# A nanobody against the helical face of ribonuclease VapC

The surface this nanobody covers on the bacterial ribonuclease VapC is built from helices and their adjoining loops. Nonpolar side chains lie among charged and polar ones, and exposed stretches of backbone offer partners for hydrogen bonds. All structures and binding outcomes described here are computed predictions, and none has been measured in an experiment.

Target sequence: MYLLDTNVISETRQANRADGNVRAWLNTIDPAEMYTSAIVMMELERGVLGMERKDGQQGGILRRWLEEVVKPTFKDRILPIDETTAEICARLHIPDKSPENDAWIAATAKQHGLTLATRNIKDFDHSGVKLINPFETV

Starting nanobody: DVQLVESGGGLVQPGGSLRLSCAASGFALSSYNMGWFRQAPGKEREFIGAISQIDDSTFYAVSVKGRFTISRDNSKNTLYLQMNSLRPEDTAVYYCAAAHFPFENEKYYTYWGQGTLVTVSS

Predicted structure:
Amino acid sequence: MYLLDTNVISETRQANRADGNVRAWLNTIDPAEMYTSAIVMMELERGVLGMERKDGQQGGILRRWLEEVVKPTFKDRILPIDETTAEICARLHIPDKSPENDAWIAATAKQHGLTLATRNIKDFDHSGVKLINPFETV
Amino acid sequence: DVQLVESGGGLVQPGGSLRLSCAASGFALSSYNMGWFRQAPGKEREFIGAISQIDDSTFYAVSVKGRFTISRDNSKNTLYLQMNSLRPEDTAVYYCAAAHFPFENEKYYTYWGQGTLVTVSS
């Protein structure tokens, strides 16, 4: 069972242009086993809001993707932050502080025993979370 | 009520052409990635191709690439499959389907039509 990071979800927006390894990986997994986090959803929303200010037409395309593709895909599988998440997240900042959003995402994955799917393995390899990089060639 | 209804199936000779239609009701086609699948007698359902909700880009299974073309007309809320250079192995029940992700794995597809039979024989 997997928690998908922002960069993995974003790669799916143009399926015909998606990385061949990401496409192959997604074809092997059951969508009912795919989770994401409230923090990832915030990052996606922030990106859409930014594009809506910059370019209304492109922003509208991203808004439709977020509302009509991403949210329905992960319905009931967007994991919240709670006290257990916070305890785990705090440990990821000791001894060395981590980027805040990445720490919350890793803590969510650890809390639920999920494998974190991300392009940025190096950002998480000190966290003790199970990791997969769907972009990696064999 | 969400509904997908395929039509245009029938008997065609090898080398012939056929155009299938998939009429959607209860939702806008522009809100979904759409795909075509087929199931030959005694076989598993097979992915044919998909069209992206975002930019109408298409991709196809190797077995049909260059022979089949997916398109849609959002004003008619209708998806199409143009099948050219038909072969006896194309004989199957053809299904349209709607998904959040237009991947080859049928588990990504939420809504399905009832199917239309295409028979390719002399």
């Amino acid at each position: 069972m997997y928690l998908l990071d922002t960069n993995v979800i974003s790669e799916t927006r143009q399926a015909n242009r998606a990385d061949g390894n990401v496409r192959a990986w997604l074809n092997t997994i059951d969508p009912a086993e795919m989770y994401t986090s409230a923090i990832v959803m915030m990052e996606l929303e922030r990106g859409v809001l930014g594009m809506e200010r910059k370019d209304g037409q492109q922003g509208g395309i991203l808004r439709r993707w977020l509302e009509e593709v991403v949210k329905p895909t992960f319905k009931d599988r967007i994991l919240p932050i709670d006290e257990t998440t916070a305890e785990i997240c705090a440990r990821l900042h000791i001894p060395d502080k981590s980027p805040e959003n990445d720490a919350w995402i890793a803590a969510t994955a650890k809390q639920h025993g999920l494998t974190l799917a991300t392009r940025n393995i190096k950002d998480f390899d000190h966290s003790g979370v199970k990791l997969i990089n769907p972009f990696e060639t064999v | 009520d969400v509904q997908l209804v395929e039509s245009g199936g029938g008997l065609v000779q090898p080398g012939g052409s056929l155009r299938l239609s998939c009429a959607a009701s209860g939702f806008a086609l522009s809100s979904y990635n759409m795909g075509w699948f087929r199931q030959a007698p005694g076989k598993e359902r097979e992915f044919i191709g998909a069209i992206s909700q975002i930019d109408d880009s298409t991709f196809y299974a190797v077995s049909v690439k260059g022979r089949f073309t997916i398109s849609r007309d959002n004003s008619k809320n209708t998806l199409y499959l143009q099948m050219n250079s038909l072969r006896p192995e194309d004989t199957a029940v053809y299904y349209c389907a709607a998904a959040h992700f237009p991947f080859e794995n049928e588990k990504y597809y939420t809504y399905w039509g009832q199917g239309t039979l295409v028979t390719v024989s002399s």

Residues are numbered sequentially along each chain, without an antibody numbering scheme. At the start, the binder's CDR3 loop lies across the target's T12, R23, L26, N27, P31, M34, V69 and T73. CDR1 and CDR2 both reach the target's E68, and CDR2 also meets its N16 and W65. Each variant is made from the current lead, the best design so far, and compared with it.

## CDR3 and the neighboring loops

The first variant combines S31R and Y108T. In CDR1, S31 hydrogen bonds to the target's E68. In CDR3, Y108 rests against the target's L26, P31 and M34 and hydrogen bonds to the L26 backbone. The binder with both substitutions is predicted to underperform the current lead, so the starting design stays.

R31 only grazes E68, and T108 keeps just the contact with P31. The binder's K107 also comes away from P31, while its Q53 gains contact with the target's V69. Threonine is probably too short to replace the tyrosine ring and hydroxyl, but either substitution could contribute to the loss.

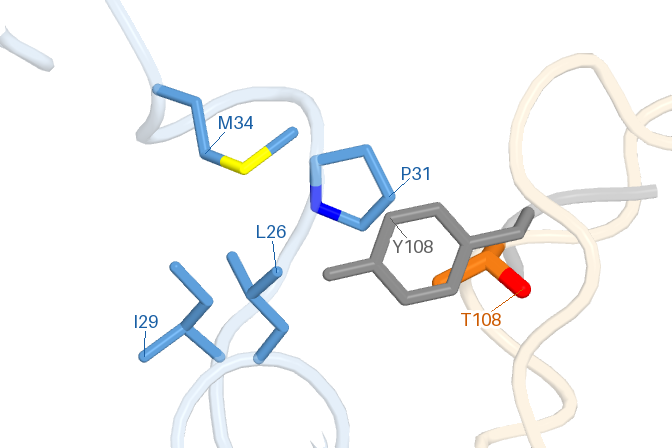
Y108T beside the target's L26, I29, P31 and M34, with the old side chain gray, the new one orange and target residues blue. These views use one predicted model apiece and draw its polar contacts as dashes; only those that persist from model to model count as bonds in the text.

The next variant pairs F101S with E104L, both in CDR3. F101 sits against the target's T12, V69 and T73, and E104 makes a backbone hydrogen bond to the target's N27. If this pair goes ahead, the current lead is expected to be the better binder by far, so it is set aside. The variant cannot be placed reliably on the target. Loss of nonpolar bulk at 101 and loss of charge at 104 are both plausible causes, and this pairing cannot separate them.

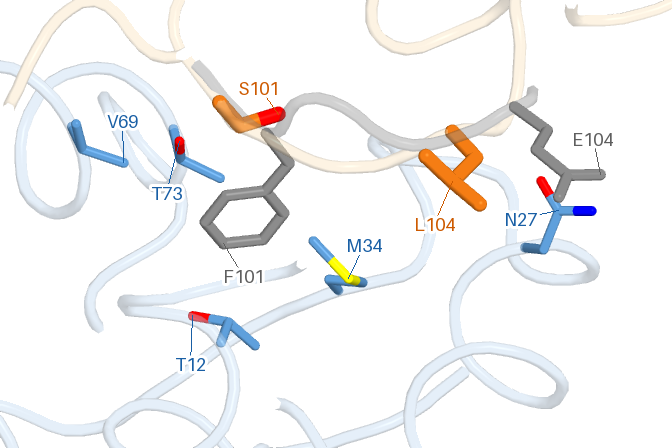
F101S and E104L with the target's T12, N27, M34, V69 and T73.

## CDR1 and CDR2 along the target's R64 and E68

Q53G removes a CDR2 side chain that hydrogen bonds to the target's E68. With this substitution in place, the binder is predicted to bind about as before, and the lead keeps Q53. G53 makes a backbone hydrogen bond to the target's R64, while the binder's Y108 loses its packing against the target's L26. The new bond may roughly offset what is lost.

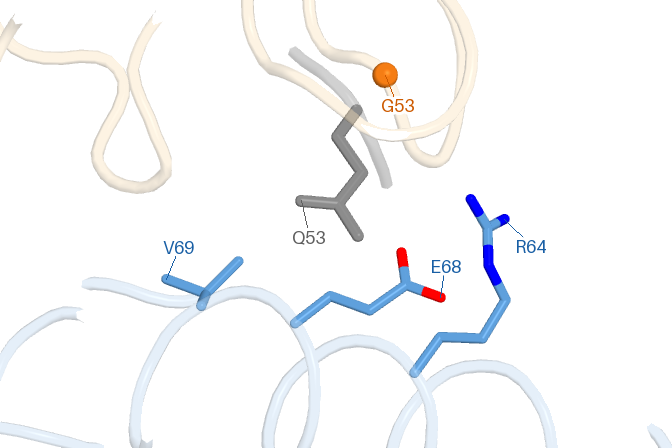
Q53G near the target's R64, E68 and V69.

S30D and T58L come together. S30 in CDR1 has no persistent partner on the target, and T58 in CDR2 only brushes the target's N16. The binder with this pair roughly matches the current lead in predicted binding, and neither substitution is kept. D30 lightly touches the target's R64, L58 makes no lasting contact, and the binder's F103 loses contact with the target's R23. Both substituted side chains seem too peripheral to matter much.

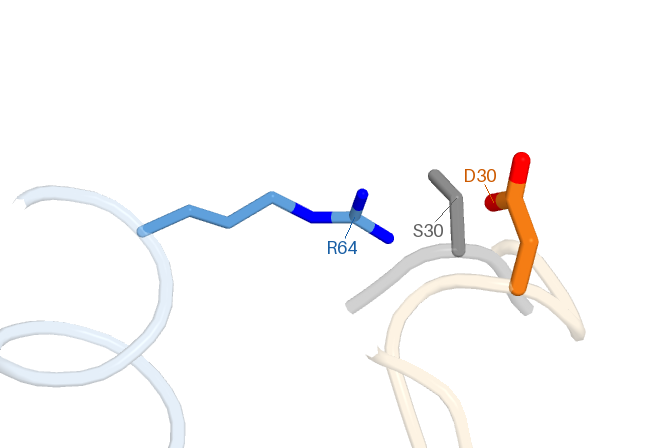
S30D beside the target's R64.

S31E replaces the serine that hydrogen bonds to the target's E68. If it goes ahead, the current lead is expected to be about equalled as a binder, so S31 stays. E31 has no stable contact, but the binder gains hydrogen bonds from the Q53 backbone to the target's R64 and from E104 to the target's N27. The serine's bond appears either dispensable or easily compensated.

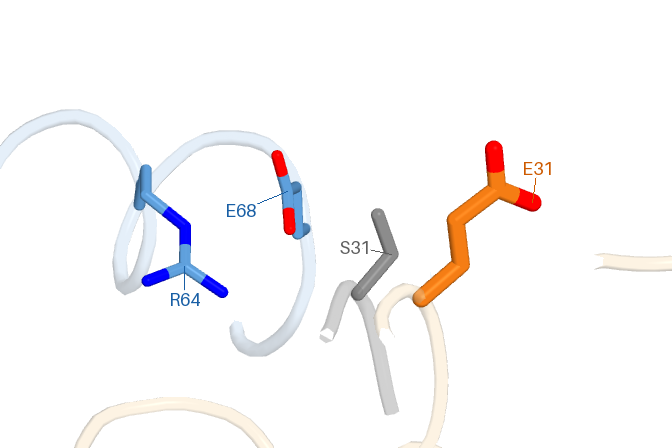
S31E with the target's R64 and E68.

## CDR3 between the target's helices

F101L exchanges the aromatic ring lying on the target's T12, V69 and T73 for a smaller, branched side chain. Once this variant is adopted, the binder is predicted to bind more tightly, and it becomes the current lead.

L101 retains only the contact with T73, while the binder's F59 now rests against the target's N16. The shorter reach of leucine does not itself explain a gain. One possibility is that it keeps the position nonpolar while letting the surrounding loops settle more comfortably.

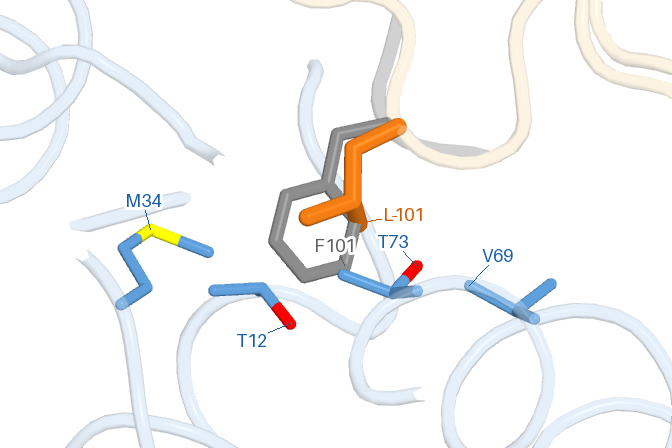
F101L among the target's T12, M34, V69 and T73.

F103H alters a CDR3 ring that, in this lead, contacts the target's T12, A15, R23 and L26. The binder with F103H is predicted to fall far short of the current lead, and the substitution is dropped. No dependable bound structure emerges. Histidine is more polar than phenylalanine and costs more to remove from water, so it probably suits this patch of methyl and methylene groups poorly.

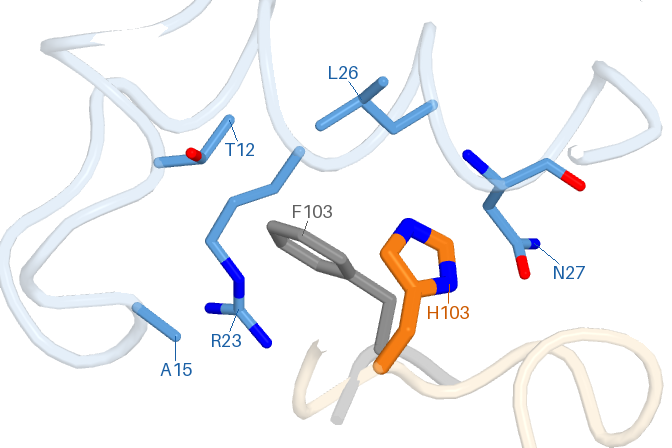
F103H with the target's T12, A15, R23, L26 and N27.

E104Y changes the adjacent residue. In the current lead, E104 forms a salt bridge with the target's R23, lies against its N27 and makes a backbone hydrogen bond to that same asparagine. If E104Y goes ahead, the lead is expected to remain much the better binder, so glutamate stays. The variant's placement is too uncertain to read contacts from. Tyrosine removes the charge and adds a long, rigid side chain, and this result alone cannot say which matters.

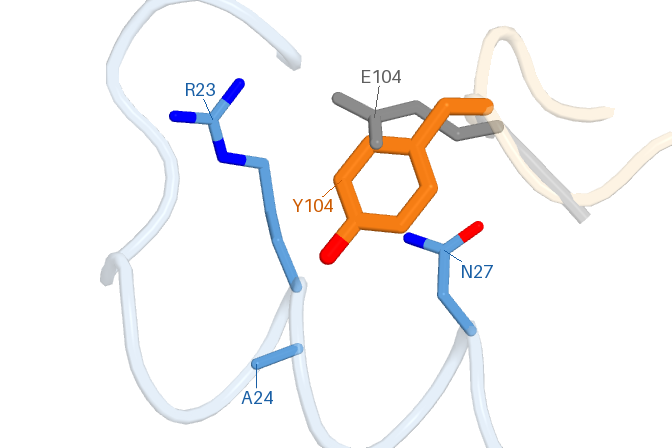
E104Y near the target's R23, A24 and N27.

Another variant joins Q53G to F103M. Q53 now hydrogen bonds to the target's E68 and, through its backbone, to R64, while F103 covers the target's T12, A15, R23 and L26. With both substitutions adopted, the binder is predicted to hold the target more tightly. This variant becomes the current lead, carrying F101L with it.

G53 only skims R64, and M103 lies along the target's R23, L26 and N27. The binder's L101 gains contact with T12, and its P102 leaves A15. Flexible, nonpolar methionine may follow the helix surface better than a ring does. Q53G alone was neutral in the starting design, which points toward F103M, but methionine is not tested alone and the gain belongs to the pair.

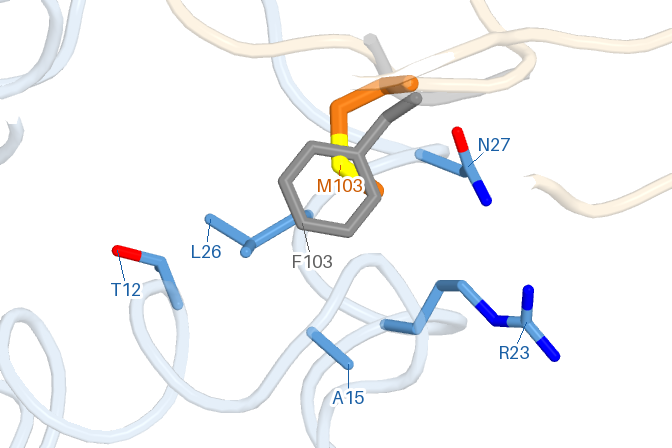
F103M with the target's T12, A15, R23, L26 and N27.

## The flanks of CDR3

K107H replaces a lysine that forms a salt bridge with the target's D30 and leans on its P31. The binder with K107H underperforms the current lead in the prediction, and lysine is retained. H107 still touches P31, but the salt bridge is gone. Histidine is shorter and mostly uncharged at neutral pH, so the missing charge pair is the likely cause.

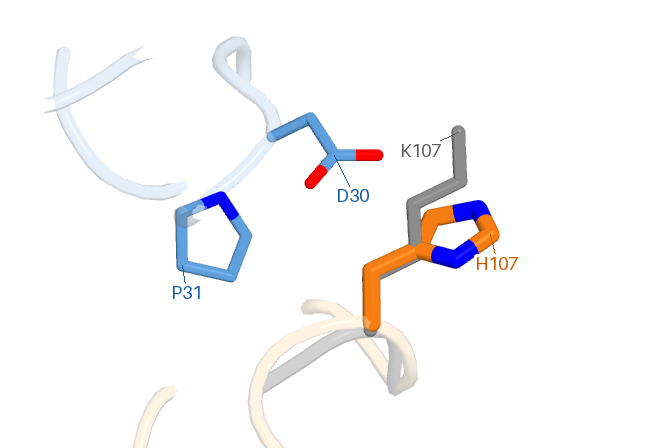
K107H beside the target's D30 and P31.

F59Q and H100W are made together. F59 in CDR2 has only a glancing contact with the target's R23. H100 in CDR3 hydrogen bonds to the backbone of the target's E68 and rests on its P72. If the pair goes ahead, the current lead is expected to bind far better than the variant, so neither is carried forward. No bound arrangement is predicted with confidence. Tryptophan may be too large to keep histidine's bonding geometry, although F59Q could share the blame.

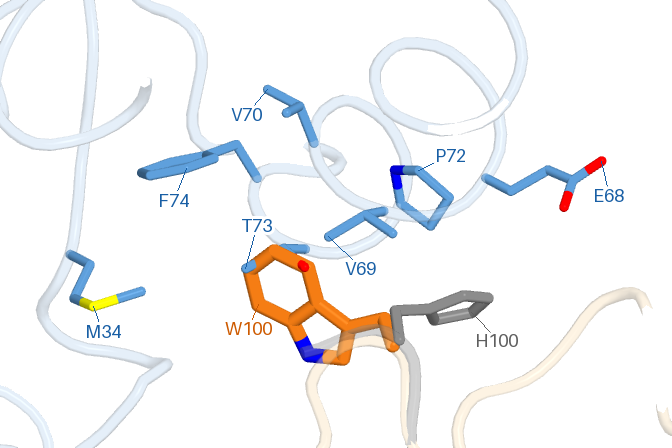
H100W laid onto the earlier design's pose, with target residues including E68, V69, P72 and T73.

Y108D replaces the tyrosine that spans the target's L26, P31 and M34 and bonds to the L26 backbone. With this substitution in place, the binder is predicted to bind much more loosely, and the lead keeps Y108. The variant has no reliable modelled position on the target. Aspartate probably cannot reach the backbone partner, and it would bring a negative charge into a nonpolar patch near the target's D30. The earlier loss with the pair containing Y108T fits the same need for a long, ringed side chain.

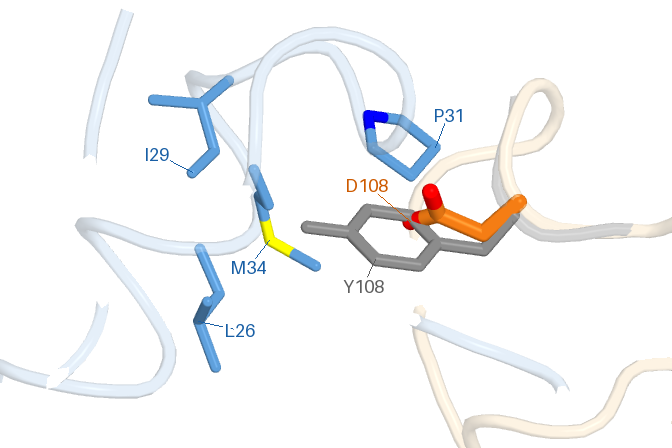
Y108D laid onto the earlier design's pose, with the target's L26, I29, P31 and M34.

## Around the target's R64, V69 and R23

S30E changes a CDR1 residue whose backbone now hydrogen bonds to the target's R64. The binder with S30E is predicted to be about level with the current lead, which stays as it is. E30 keeps the same bond and forms no salt bridge. A contact made through the backbone can tolerate different side chains, which may be why the added charge changes little.

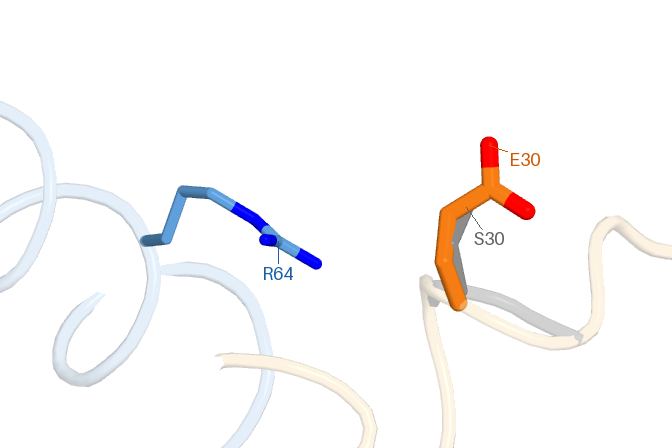
S30E beside the target's R64.

N33S shortens a CDR1 side chain that makes only marginal contact with the target's V69. If it goes ahead, the current lead is expected to be outperformed, so this variant becomes the lead. S33 has no persistent contact of its own, but I54 in CDR2 gains a backbone hydrogen bond to the target's R64 and settles against V69. The benefit is probably indirect, with the smaller residue leaving room for CDR2 to approach the helix.

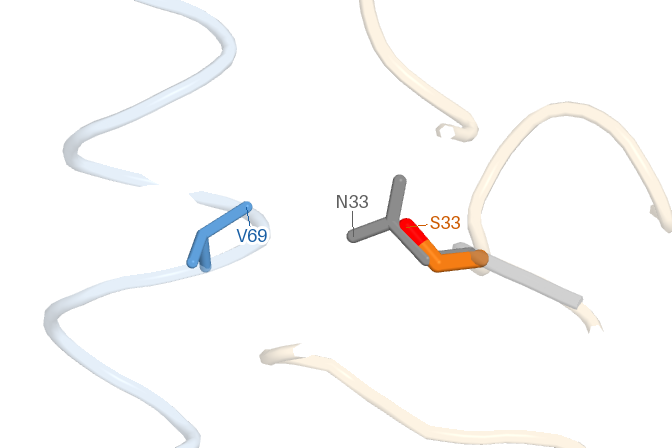
N33S near the target's V69.

E104H replaces the glutamate that pairs with the target's R23 and both touches and hydrogen bonds to its N27. With histidine here, the binder is predicted to bind much as before, and the lead keeps E104. H104 loses the salt bridge but preserves the packing and backbone bond with N27. The charge therefore seems dispensable, and tyrosine's greater size becomes the likelier explanation for E104Y, although that variant was built on an earlier lead.

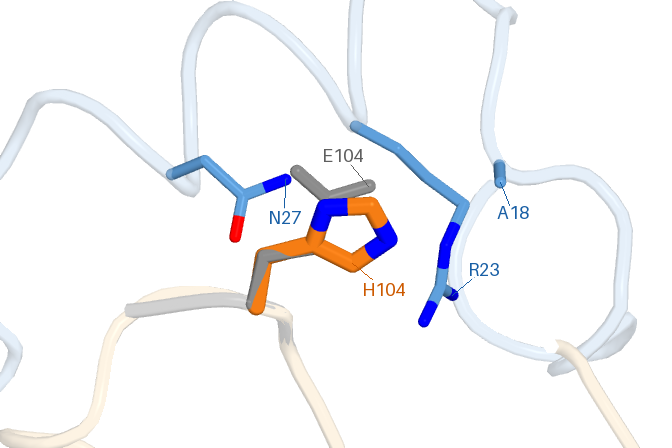
E104H with the target's A18, R23 and N27.

G53S adds a small side chain to the CDR2 glycine whose backbone bonds to the target's R64. The binder with G53S approximately matches the current lead in predicted binding, so glycine stays. S53 makes the same backbone bond, suggesting that this contact does not depend on the special flexibility of glycine.

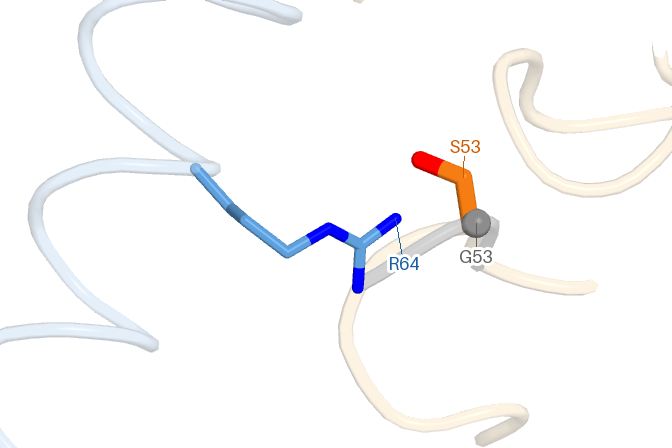
G53S beside the target's R64.

## The interface as a whole

The best design of the series carries N33S, Q53G, F101L and F103M, and is predicted to bind far better than the starting nanobody, with a confidently modelled interface.

Its sequence: DVQLVESGGGLVQPGGSLRLSCAASGFALSSYSMGWFRQAPGKEREFIGAISGIDDSTFYAVSVKGRFTISRDNSKNTLYLQMNSLRPEDTAVYYCAAAHLPMENEKYYTYWGQGTLVTVSS

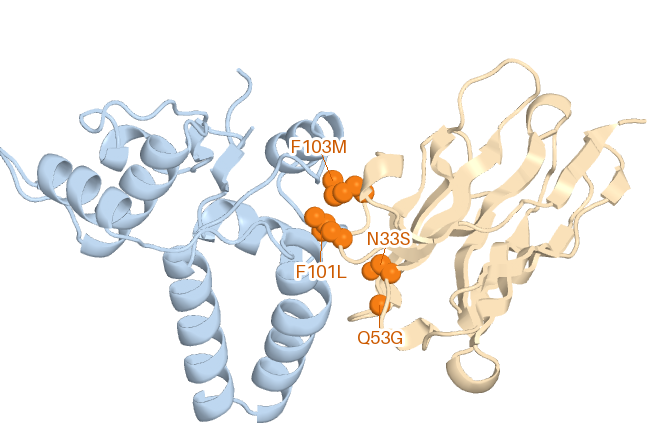
The whole final complex, with the target pale blue, the binder pale orange and the side chains changed by N33S, Q53G, F101L and F103M as orange spheres.

The predictions favor a binder whose interface is carried mainly by CDR3. Its center suits nonpolar, nonaromatic side chains: leucine at 101 against the target's T12, V69 and T73, and methionine at 103 along the target's R23, L26 and N27. Tyrosine at 108 covers the target's L26, P31 and M34 while bonding to the backbone, and a long, positive side chain at 107 meets the target's D30. The binder's 104 and 105 hold the target's N27, with glutamate or histidine acceptable at 104. The binder's H100 and N105 both bond to target backbone, though neither is varied alone.

In CDR1 and CDR2, the predictions favor a small residue at 33, backbone hydrogen bonds from 30, 53 and 54 to the target's R64, and nonpolar I54 against the target's W65 and V69. Side chain identity appears to matter less at binder positions 30, 53 and 58, and 31 tolerates glutamate.

The predictions disfavor histidine at binder positions 103 and 107, tyrosine at 104 and aspartate at 108. They also count against S31R with Y108T, F101S with E104L, and F59Q with H100W, each judged only as a pair.